# Fitting a minibinder to dolichyl-phosphate beta-D-mannosyltransferase

The surface this binder covers is mostly helical and rich in aromatic and aliphatic side chains, with a few polar groups among them. It belongs to dolichyl-phosphate beta-D-mannosyltransferase, and the binder is a helical miniprotein of 63 residues. Every structure and outcome here comes from computation, not from an assay.

The target sequence: MPAGTSTTATDPTGLLSGGSATVSRGISSVRRLGGRLVKVTVVVPTYDERENLPVAVERLTALPVADLHILVVDDNSPDGTGEVADKLAAERPSAVGVLHRTEKDGLGRAYIAGITRALDEGADVIIQMDADLSHPAEVIPAMLEKLETSGAGVVLGSRYVEGGSTAAEWKWYRKALSAWANFYVNLILRLGVKDSTAGFKAWKAETLRAIDVASIHSNGYSFQVEMNYRTIRKGITIAEVPIRFEERTKGASKMSLAVQLESALMPWKLLFGRKL

The starting binder: QYGFLLNPKPGILAHLTAYALHEAYEKAPTEEVEELFRRFFRAVRTGDREGLERVYREVRRLL

Predicted complex (target, then binder):
């Protein structure tokens, strides 16, 4: 019997209005909007993550977050990830859903599809989280609390705010360089955030609707930056919470000159070219 | 101040140089690479466009 769905789908009786649940268990474990539970959906895009996906789902289902749903977005993985996702959903049908896409078309496309589905399903908060275990699921309660208390429309998991960290053994210049792209983008676009390229975010649904996420054509880091830029252009506040994030991939350091040039140009294109 | 970077050409050059330095470090974290990092940050901090161009050319030779 799945513990996350032990109650019926709705409970209109007044567990929410009884006051005892919020008084006794503390504010951080239950979030409300006008007397009903806040629906939180974690969108998890995946491609060739058959070994990591079950771990990610297990960590998410263990969180002390009421009414948390997981939406796995599989980009037609050849390694059987999609079948693993279906099995996980069958094991927890009220907590885990799967969106199968027909081809791998970039991480931004997967997130847009998942976000659109989550909005259509009535999510109040939508969380972006990669399947590769690089994002610390245990920070989600703090992100939700910050989203509620700060007035922000989105909360970023940030490596570069106080309490965040990068690999401790790096020499000073490697640490400075790993932060460079983020500094460059923030300087040009005047975003006012410490980690503008982070992909671990908790969004109010109304913010995602306001920025028209479906019209974003960029992928990768450009996608994350564009979402943040549209947010500040709408006058919506961005807040951050610290995460520990260790980025150790060979591919990141071997970007082609064309991709490097694209990343160099991207903030200028947004600054001068965006009308929406 | 970093106003130097708020001009497109120096900003783009600085960004490309930062990526090239990252790639050079990943290839071989030598003292030569470390000195190029120091020169890079100094050039950016002081608005030294010619110094930045020299760092870029030198790091590209290491790749």
């Amino acid at each position: 019997m799945p513990a996350g769905t032990s109650t019926t789908a709705t409970d209109p009786t007044g567990l929410l209005s009884g006051g005892s649940a919020t008084v006794s268990r503390g504010i951080s474990s239950v979030r409300r909007l006008g007397g009903r539970l806040v629906k939180v959906t974690v969108v998890v895009p995946t491609y060739d993550e058959r070994e990591n996906l079950p771990v990610a789902v297990e960590r998410l289902t263990a969180l002390p977050v009421a009414d948390l749903h997981i939406l796995v977005v599989d980009d037609n993985s050849p390694d059987g990830t999609g079948e693993v996702a279906d099995k996980l959903a069958a094991e927890r049908p009220s907590a885990v859903g799967v969106l199968h896409r027909t081809e791998k078309d970039g991480l931004g496309r997967a997130y847009i599809a998942g976000i659109t589905r989550a909005l259509d399903e009535g999510a109040d908060v939508i969380i972006q989280m990669d399947a590769d275990l690089s994002h610390p699921a245990e920070v989600i309660p703090a992100m939700l609390e910050k989203l509620e208390t700060s007035g922000a429309g989105v909360v970023l998991g940030s490596r570069y705010v106080e309490g965040g960290s990068t690999a401790a053994e790096w020499k000073w210049y490697r640490k400075a360089l790993s932060a460079w792209a983020n500094f460059y983008v923030n300087l040009i676009l005047r975003l006012g955030v410490k980690d503008s390229t982070a992909g671990f975010k908790a969004w109010k649904a109304e913010t995602l609707r306001a920025i028209d996420v479906a019209s974003i054509h960029s992928n990768g880091y450009s996608f994350q930056v564009e979402m943040n830029y549209r947010t500040i252009r709408k006058g919506i506040t961005i807040a951050e919470v610290p995460i520990r994030f260790e980025e150790r991939t060979k591919g990141a350091s071997k970007m082609s000159l064309a991709v490097q040039l694209e990343s160099a140009l991207m903030p200028w294109k947004l600054l001068f070219g965006r009308k929406l | 101040q970093y106003g130097f970077l708020l001009n497109p050409k120096p900003g783009i050059l600085a960004h490309l140089t930062a990526y090239a330095l990252h790639e050079a470090y990943e290839k071989a974290p030598t003292e030569e690479v470390e000195e190029l990092f120091r020169r890079f940050f100094r050039a950016v901090r002081t608005g030294d466009r010619e110094g930045l161009e020299r760092v870029y050319r030198e790091v590209r030779r290491l790749l």

One side of the patch runs from the target's Trp172 through Trp180 to Leu187, and the other from its Met255 to Trp268. The binder's first helix touches both sides, while its opening loop and second helix lie along the former. Below, residues numbered up to 63 are the binder's, and all higher numbers are the target's. Each round alters the baseline, meaning the best design so far.

## Around the target's Tyr184

Does Gly11→Ala, in the binder's first helix, exceed, retain or fall short of the starting design's predicted binding? It exceeds it by a wide margin and becomes the baseline.

Gly11 only grazes the target's Tyr184, whereas the alanine rests against both Tyr184 and Trp268. Its methyl group probably fills a small gap beside these rings. Alanine also favors a helix more than glycine does, so the gain may reflect a steadier backbone as well as closer packing.

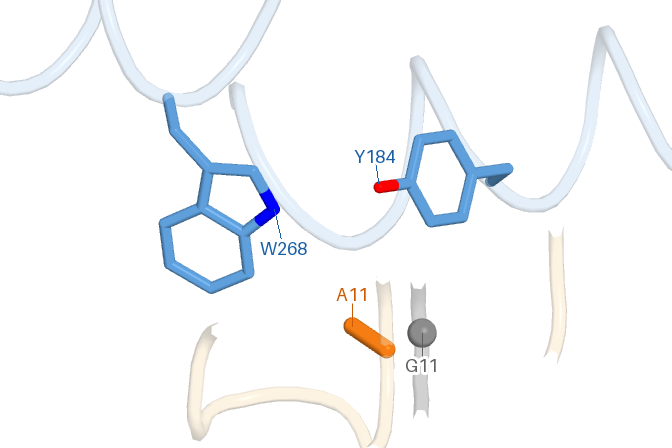
Gly11→Ala beside the target's Tyr184 and Trp268, with the old side chain gray, the new one orange and target residues blue. The close-ups each come from a single predicted structure, whose polar contacts are dashed; a bond that most other predictions lack is treated as absent in the text.

What verdict describes the predicted effect of His15→Thr on binding? Decline, and a steep one, so the histidine stays.

From the first helix, His15 links the two sides of the patch, hydrogen bonding to the target's Trp180 and Ser263 while lying against Tyr184 and Ala264. Threonine keeps the bond to Trp180 and the neighboring nonpolar contacts but loses Ser263. The binder's Tyr19 takes up a hydrogen bond to that serine, and Leu5 gains contact with Trp180, without making up the loss. The site appears to suit the reach of an imidazole, whose ring nitrogens can serve partners on opposite sides.

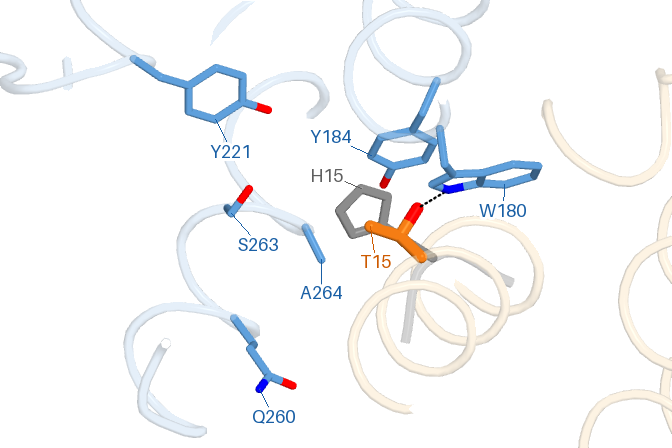
His15→Thr among the target's Trp180, Tyr184, Ser263 and Ala264.

## From the target's Trp172 to Trp180

Is Tyr25→Val predicted to weaken binding? Yes, it is, and the baseline keeps its tyrosine.

Tyr25 sits late in the first helix, against the target's Trp172 and Tyr173. Valine still touches Tyr173 and also meets Arg174, but no longer contacts Trp172. A short, branched side chain is probably a poor substitute for a broad ring beside two aromatic residues.

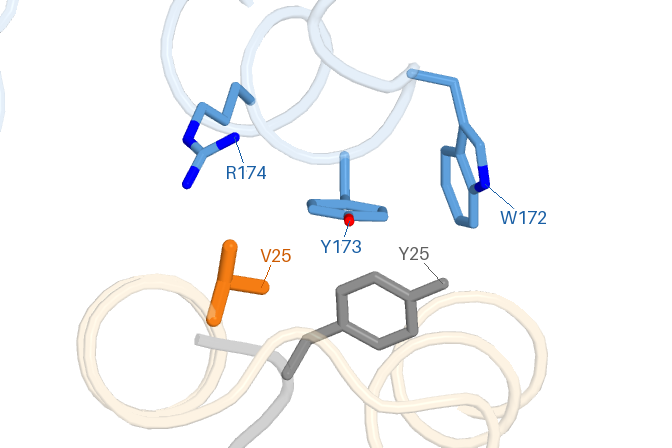
Tyr25→Val near the target's Trp172, Tyr173 and Arg174.

Is a variant carrying both Ala18→Ile and Arg38→Gln expected to bind worse than the baseline? No, it is predicted to bind better, and both changes carry forward.

In the first helix, Ala18 touches only the target's Trp180, while isoleucine extends to Leu177 as well, adding nonpolar surface between hydrophobic neighbors. Position 38, in the second helix, has no lasting contact with the target as either arginine or glutamine. The isoleucine is therefore the likelier source of the gain, although the two changes are never tested separately.

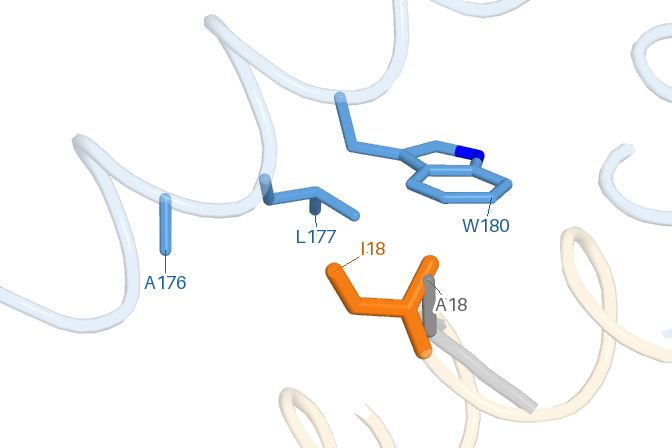
Ala18→Ile beside the target's Ala176, Leu177 and Trp180.

With Pro8→Ala and Tyr25→Arg together, does predicted binding exceed, match or fall short of the baseline's? It falls far short, and neither change is kept.

Pro8, at the start of the first helix, normally rests on the target's Trp268, while Tyr25 covers Trp172 and Tyr173 at the opposite end of the patch. The variant cannot be placed reliably on the target, so its contacts are unknown. Losing a ring at each end may loosen the whole helix, but the damage cannot be divided between the changes.

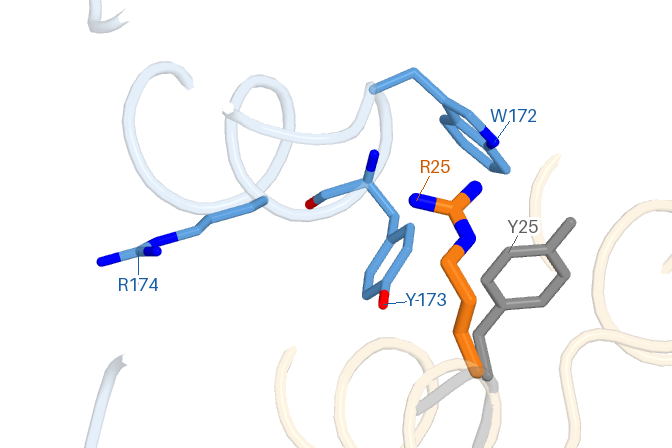
Tyr25→Arg near the target's Trp172, Tyr173 and Arg174, with the variant laid onto the earlier design's pose.

What do Ala11→Arg and Phe37→Met together do to predicted binding? Decline, by a large amount, so the baseline stands.

In the baseline, Ala11 touches the target's Trp268, and Phe37 reaches from the second helix to Trp172 and Tyr173. Here too, the prediction offers no trustworthy arrangement of the complex. A long, charged arginine may not fit where a methyl group sits, and methionine gives up the flat face of phenylalanine. Either change, or both, could be responsible.

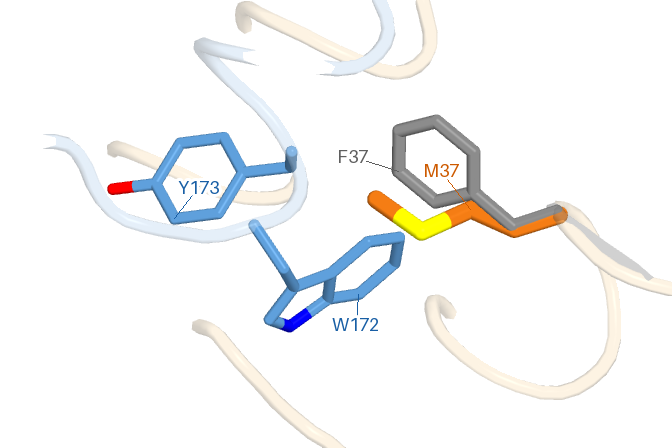
Phe37→Met near the target's Trp172 and Tyr173, with the variant laid onto the earlier design's pose.

## Along the binder's first and second helices

Does pairing Leu16→Ile with Ile18→Met weaken the modelled binding? No, it looks unaffected, and the baseline stays as it is.

Isoleucine at 16 meets the target's Gln260 and Leu261 just as leucine does. Methionine at 18 keeps Leu177 and Trp180 and adds Ala176. Elsewhere, Ala11 touches Tyr184, while His15 loses its close packing with Ser263 and Phe37 slips off Tyr173. Both positions seem to accept another aliphatic side chain of similar size, though opposing effects could be cancelling.

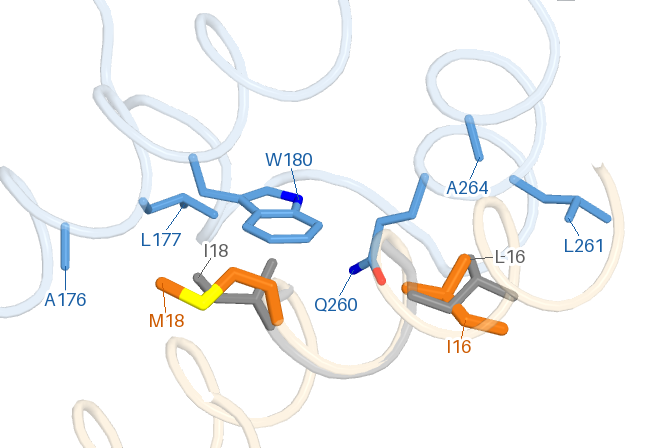
Ile18→Met and Leu16→Ile with the target's Ala176, Leu177, Trp180, Gln260 and Leu261.

Is the variant with Glu26→Ser and Arg60→Leu a worse predicted binder than the baseline? No, they are comparable, and the changes are not adopted.

Glu26, late in the first helix, lies against the target's Tyr173 and forms a hydrogen bond with it, whereas serine hardly reaches that residue. Arg60, in the third helix, only brushes Leu257, and leucine makes no consistent contact. The glutamate's bond apparently contributes little, as is common at an interface's edge, where water competes for polar groups.

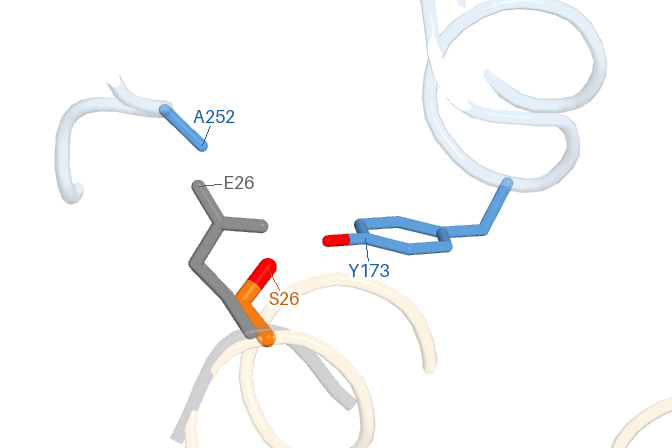
Glu26→Ser near the target's Tyr173 and Ala252.

Does Val44→Tyr exceed, retain or fall short of the baseline's computed binding? It falls short, so valine remains.

Val44 projects from the second helix onto the target's Trp180. Tyrosine keeps that contact and reaches Phe183 too, but Leu6 in the binder's loop comes away from Leu187. The bigger ring may be crowding the loop, so that a contact gained in one place costs another nearby.

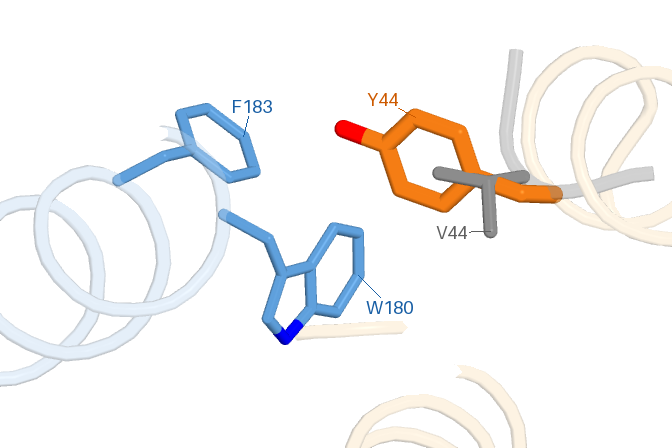
Val44→Tyr beside the target's Trp180 and Phe183.

Which verdict sums up the predicted effect of Ile12→Val? None, or close to it, and the baseline retains isoleucine.

Early in the first helix, Ile12 touches the target's Ala264, Leu265 and Trp268. The shorter valine keeps only Ala264, while neighboring Ala11 gains contact with Tyr184. That shift may compensate, or the lost contacts may simply matter little.

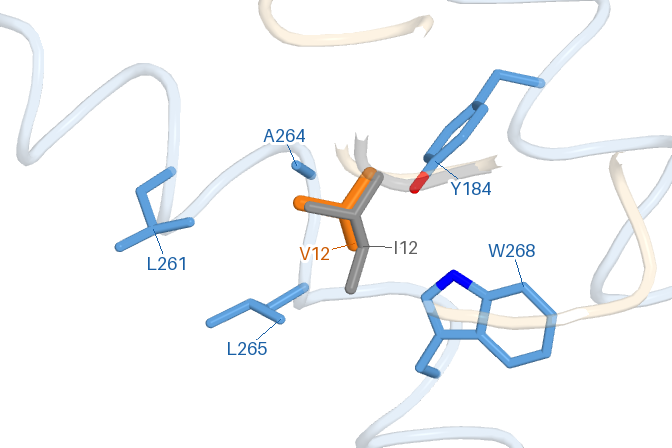
Ile12→Val near the target's Ala264, Leu265 and Trp268.

Is Ile18→Trp expected to weaken binding? Yes, severely, and isoleucine stays.

The tryptophan touches the target's Ala176 and Trp180 but gives up Leu177. Although Ala11 picks up Tyr184, the binder's Val44 loses its hold on Trp180. Since isoleucine and methionine both fit here, the likely trouble is the rigid bulk of the indole, which may push the second helix away from the target.

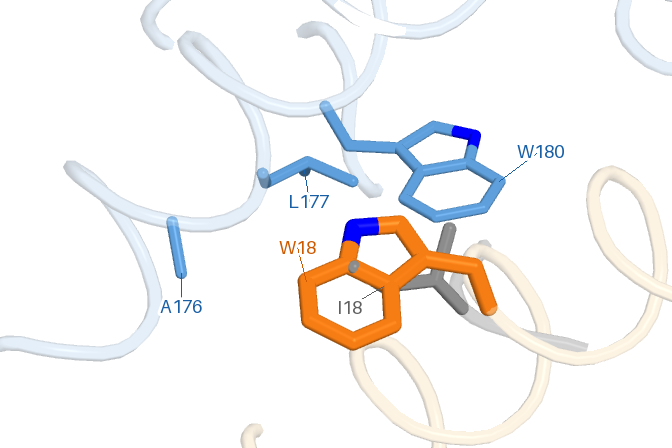
Ile18→Trp beside the target's Ala176, Leu177 and Trp180.

Is Ala14→Val worse than the baseline in predicted binding? Yes, far worse, so it is dropped.

Both alanine and valine touch the target's Trp180 from the first helix, but the surroundings rearrange. Phe40 and Val44 lose Trp180, and Leu5 moves from Phe183 onto it. New contact between His22 and Arg174, and a hydrogen bond from Glu23 to Gln260, do not compensate. There seems to be room for only a small side chain here, with valine's branches wedging the second helix off the target's tryptophan.

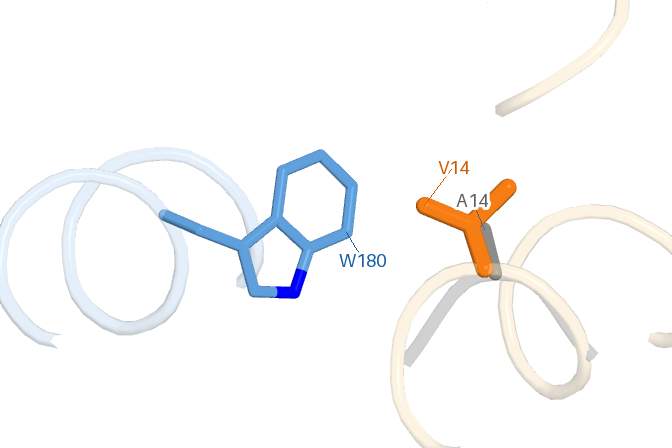
Ala14→Val against the target's Trp180.

## The rim and center of the patch

Does Asn7→Asp raise, preserve or lower predicted binding relative to the baseline? It roughly preserves it, and the asparagine is left in place.

Position 7 lies in the loop just before the first helix, and either residue only skims the target's Trp268. The two have nearly the same shape, and the added negative charge probably stays in solvent.

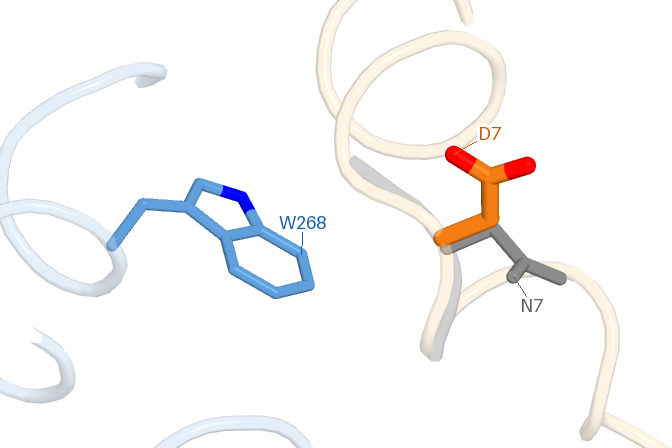
Asn7→Asp near the target's Trp268.

What is the verdict on the modelled binding of Tyr25→Ile? Decline, a sharp one, leaving the baseline unchanged.

The tyrosine's contacts with the target's Trp172 and Tyr173 have no readable counterpart, because the variant finds no dependable position on the target. Together with the valine result, this suggests that hydrophobicity alone is insufficient and that the ring's shape matters. The contacts do not explain why isoleucine fares worse than valine.

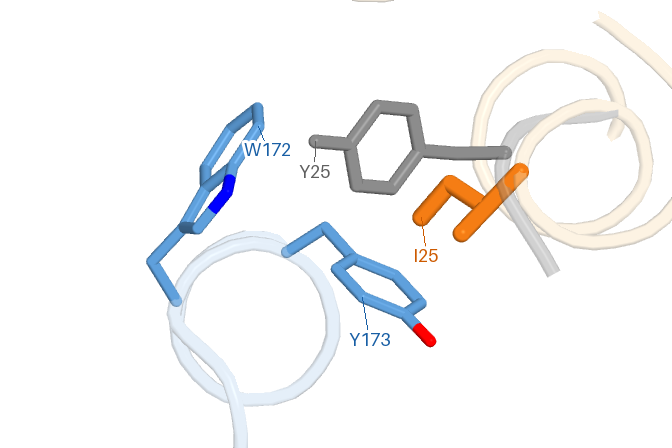
Tyr25→Ile near the target's Trp172 and Tyr173, with the variant laid onto the earlier design's pose.

Do His15→Tyr and Val44→Glu together weaken predicted binding? Yes, greatly, and both are discarded.

Tyrosine at 15 still lies against the target's Tyr184, Ser263 and Ala264, but exchanges the hydrogen bonds to Trp180 and Ser263 for one to Tyr221. Glutamate at 44 still touches Trp180, bringing a charge to a nonpolar contact, and His22 gains Arg174. Both changes are plausible liabilities, and this round cannot separate them, though the lost bond to Ser263 echoes the threonine variant.

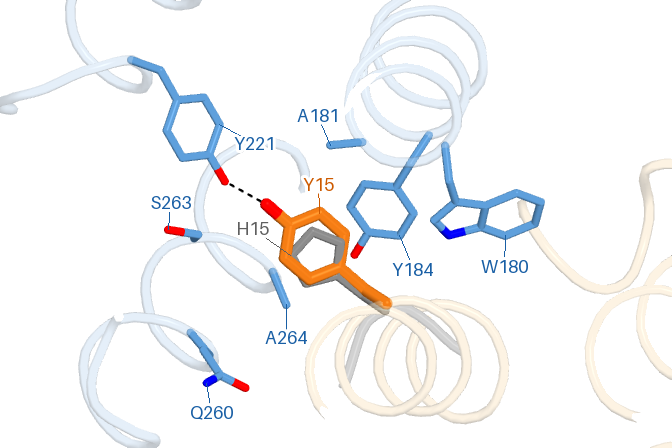
His15→Tyr among the target's Trp180, Tyr184, Tyr221, Ser263 and Ala264.

## The whole interface

The best design comes from the fourth round and carries Gly11→Ala, Ala18→Ile and Arg38→Gln. Its interface is modelled with confidence, and it is predicted to bind far better than the starting design.

Its sequence: QYGFLLNPKPAILAHLTIYALHEAYEKAPTEEVEELFQRFFRAVRTGDREGLERVYREVRRLL

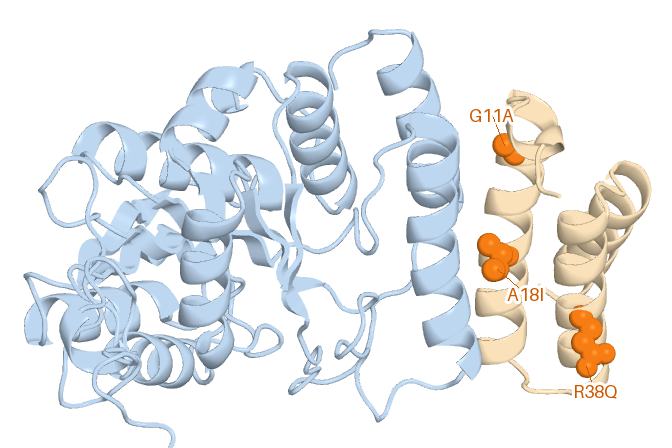
The final complex, with the target pale blue, the binder pale orange and the side chains that differ from the start as orange spheres.

The predictions favor a binder that closely surrounds the target's Trp180, using a small alanine at 14, a medium aliphatic side chain at 18 and a compact valine at 44, with Phe40 alongside. They favor histidine at 15 to bridge Trp180 and Ser263, alanine at 11 beside Trp268, and tyrosine at 25 against Trp172 and Tyr173. Pro8 and Phe37 are prudent to keep, although each is changed only alongside another residue. Positions 7, 12, 16, 26 and 60 appear tolerant of the substitutions tried.

The choices to avoid, by these predictions, are extra bulk at 14 or 44, a large ring at 18, glycine at 11, a replacement at 15 that breaks the bridge, and a branched aliphatic residue at 25. Charges at 11, 25 and 44 are also suspect, though none is tested alone. Added nonpolar surface is favored where it fills a gap and leaves the neighboring contacts in place.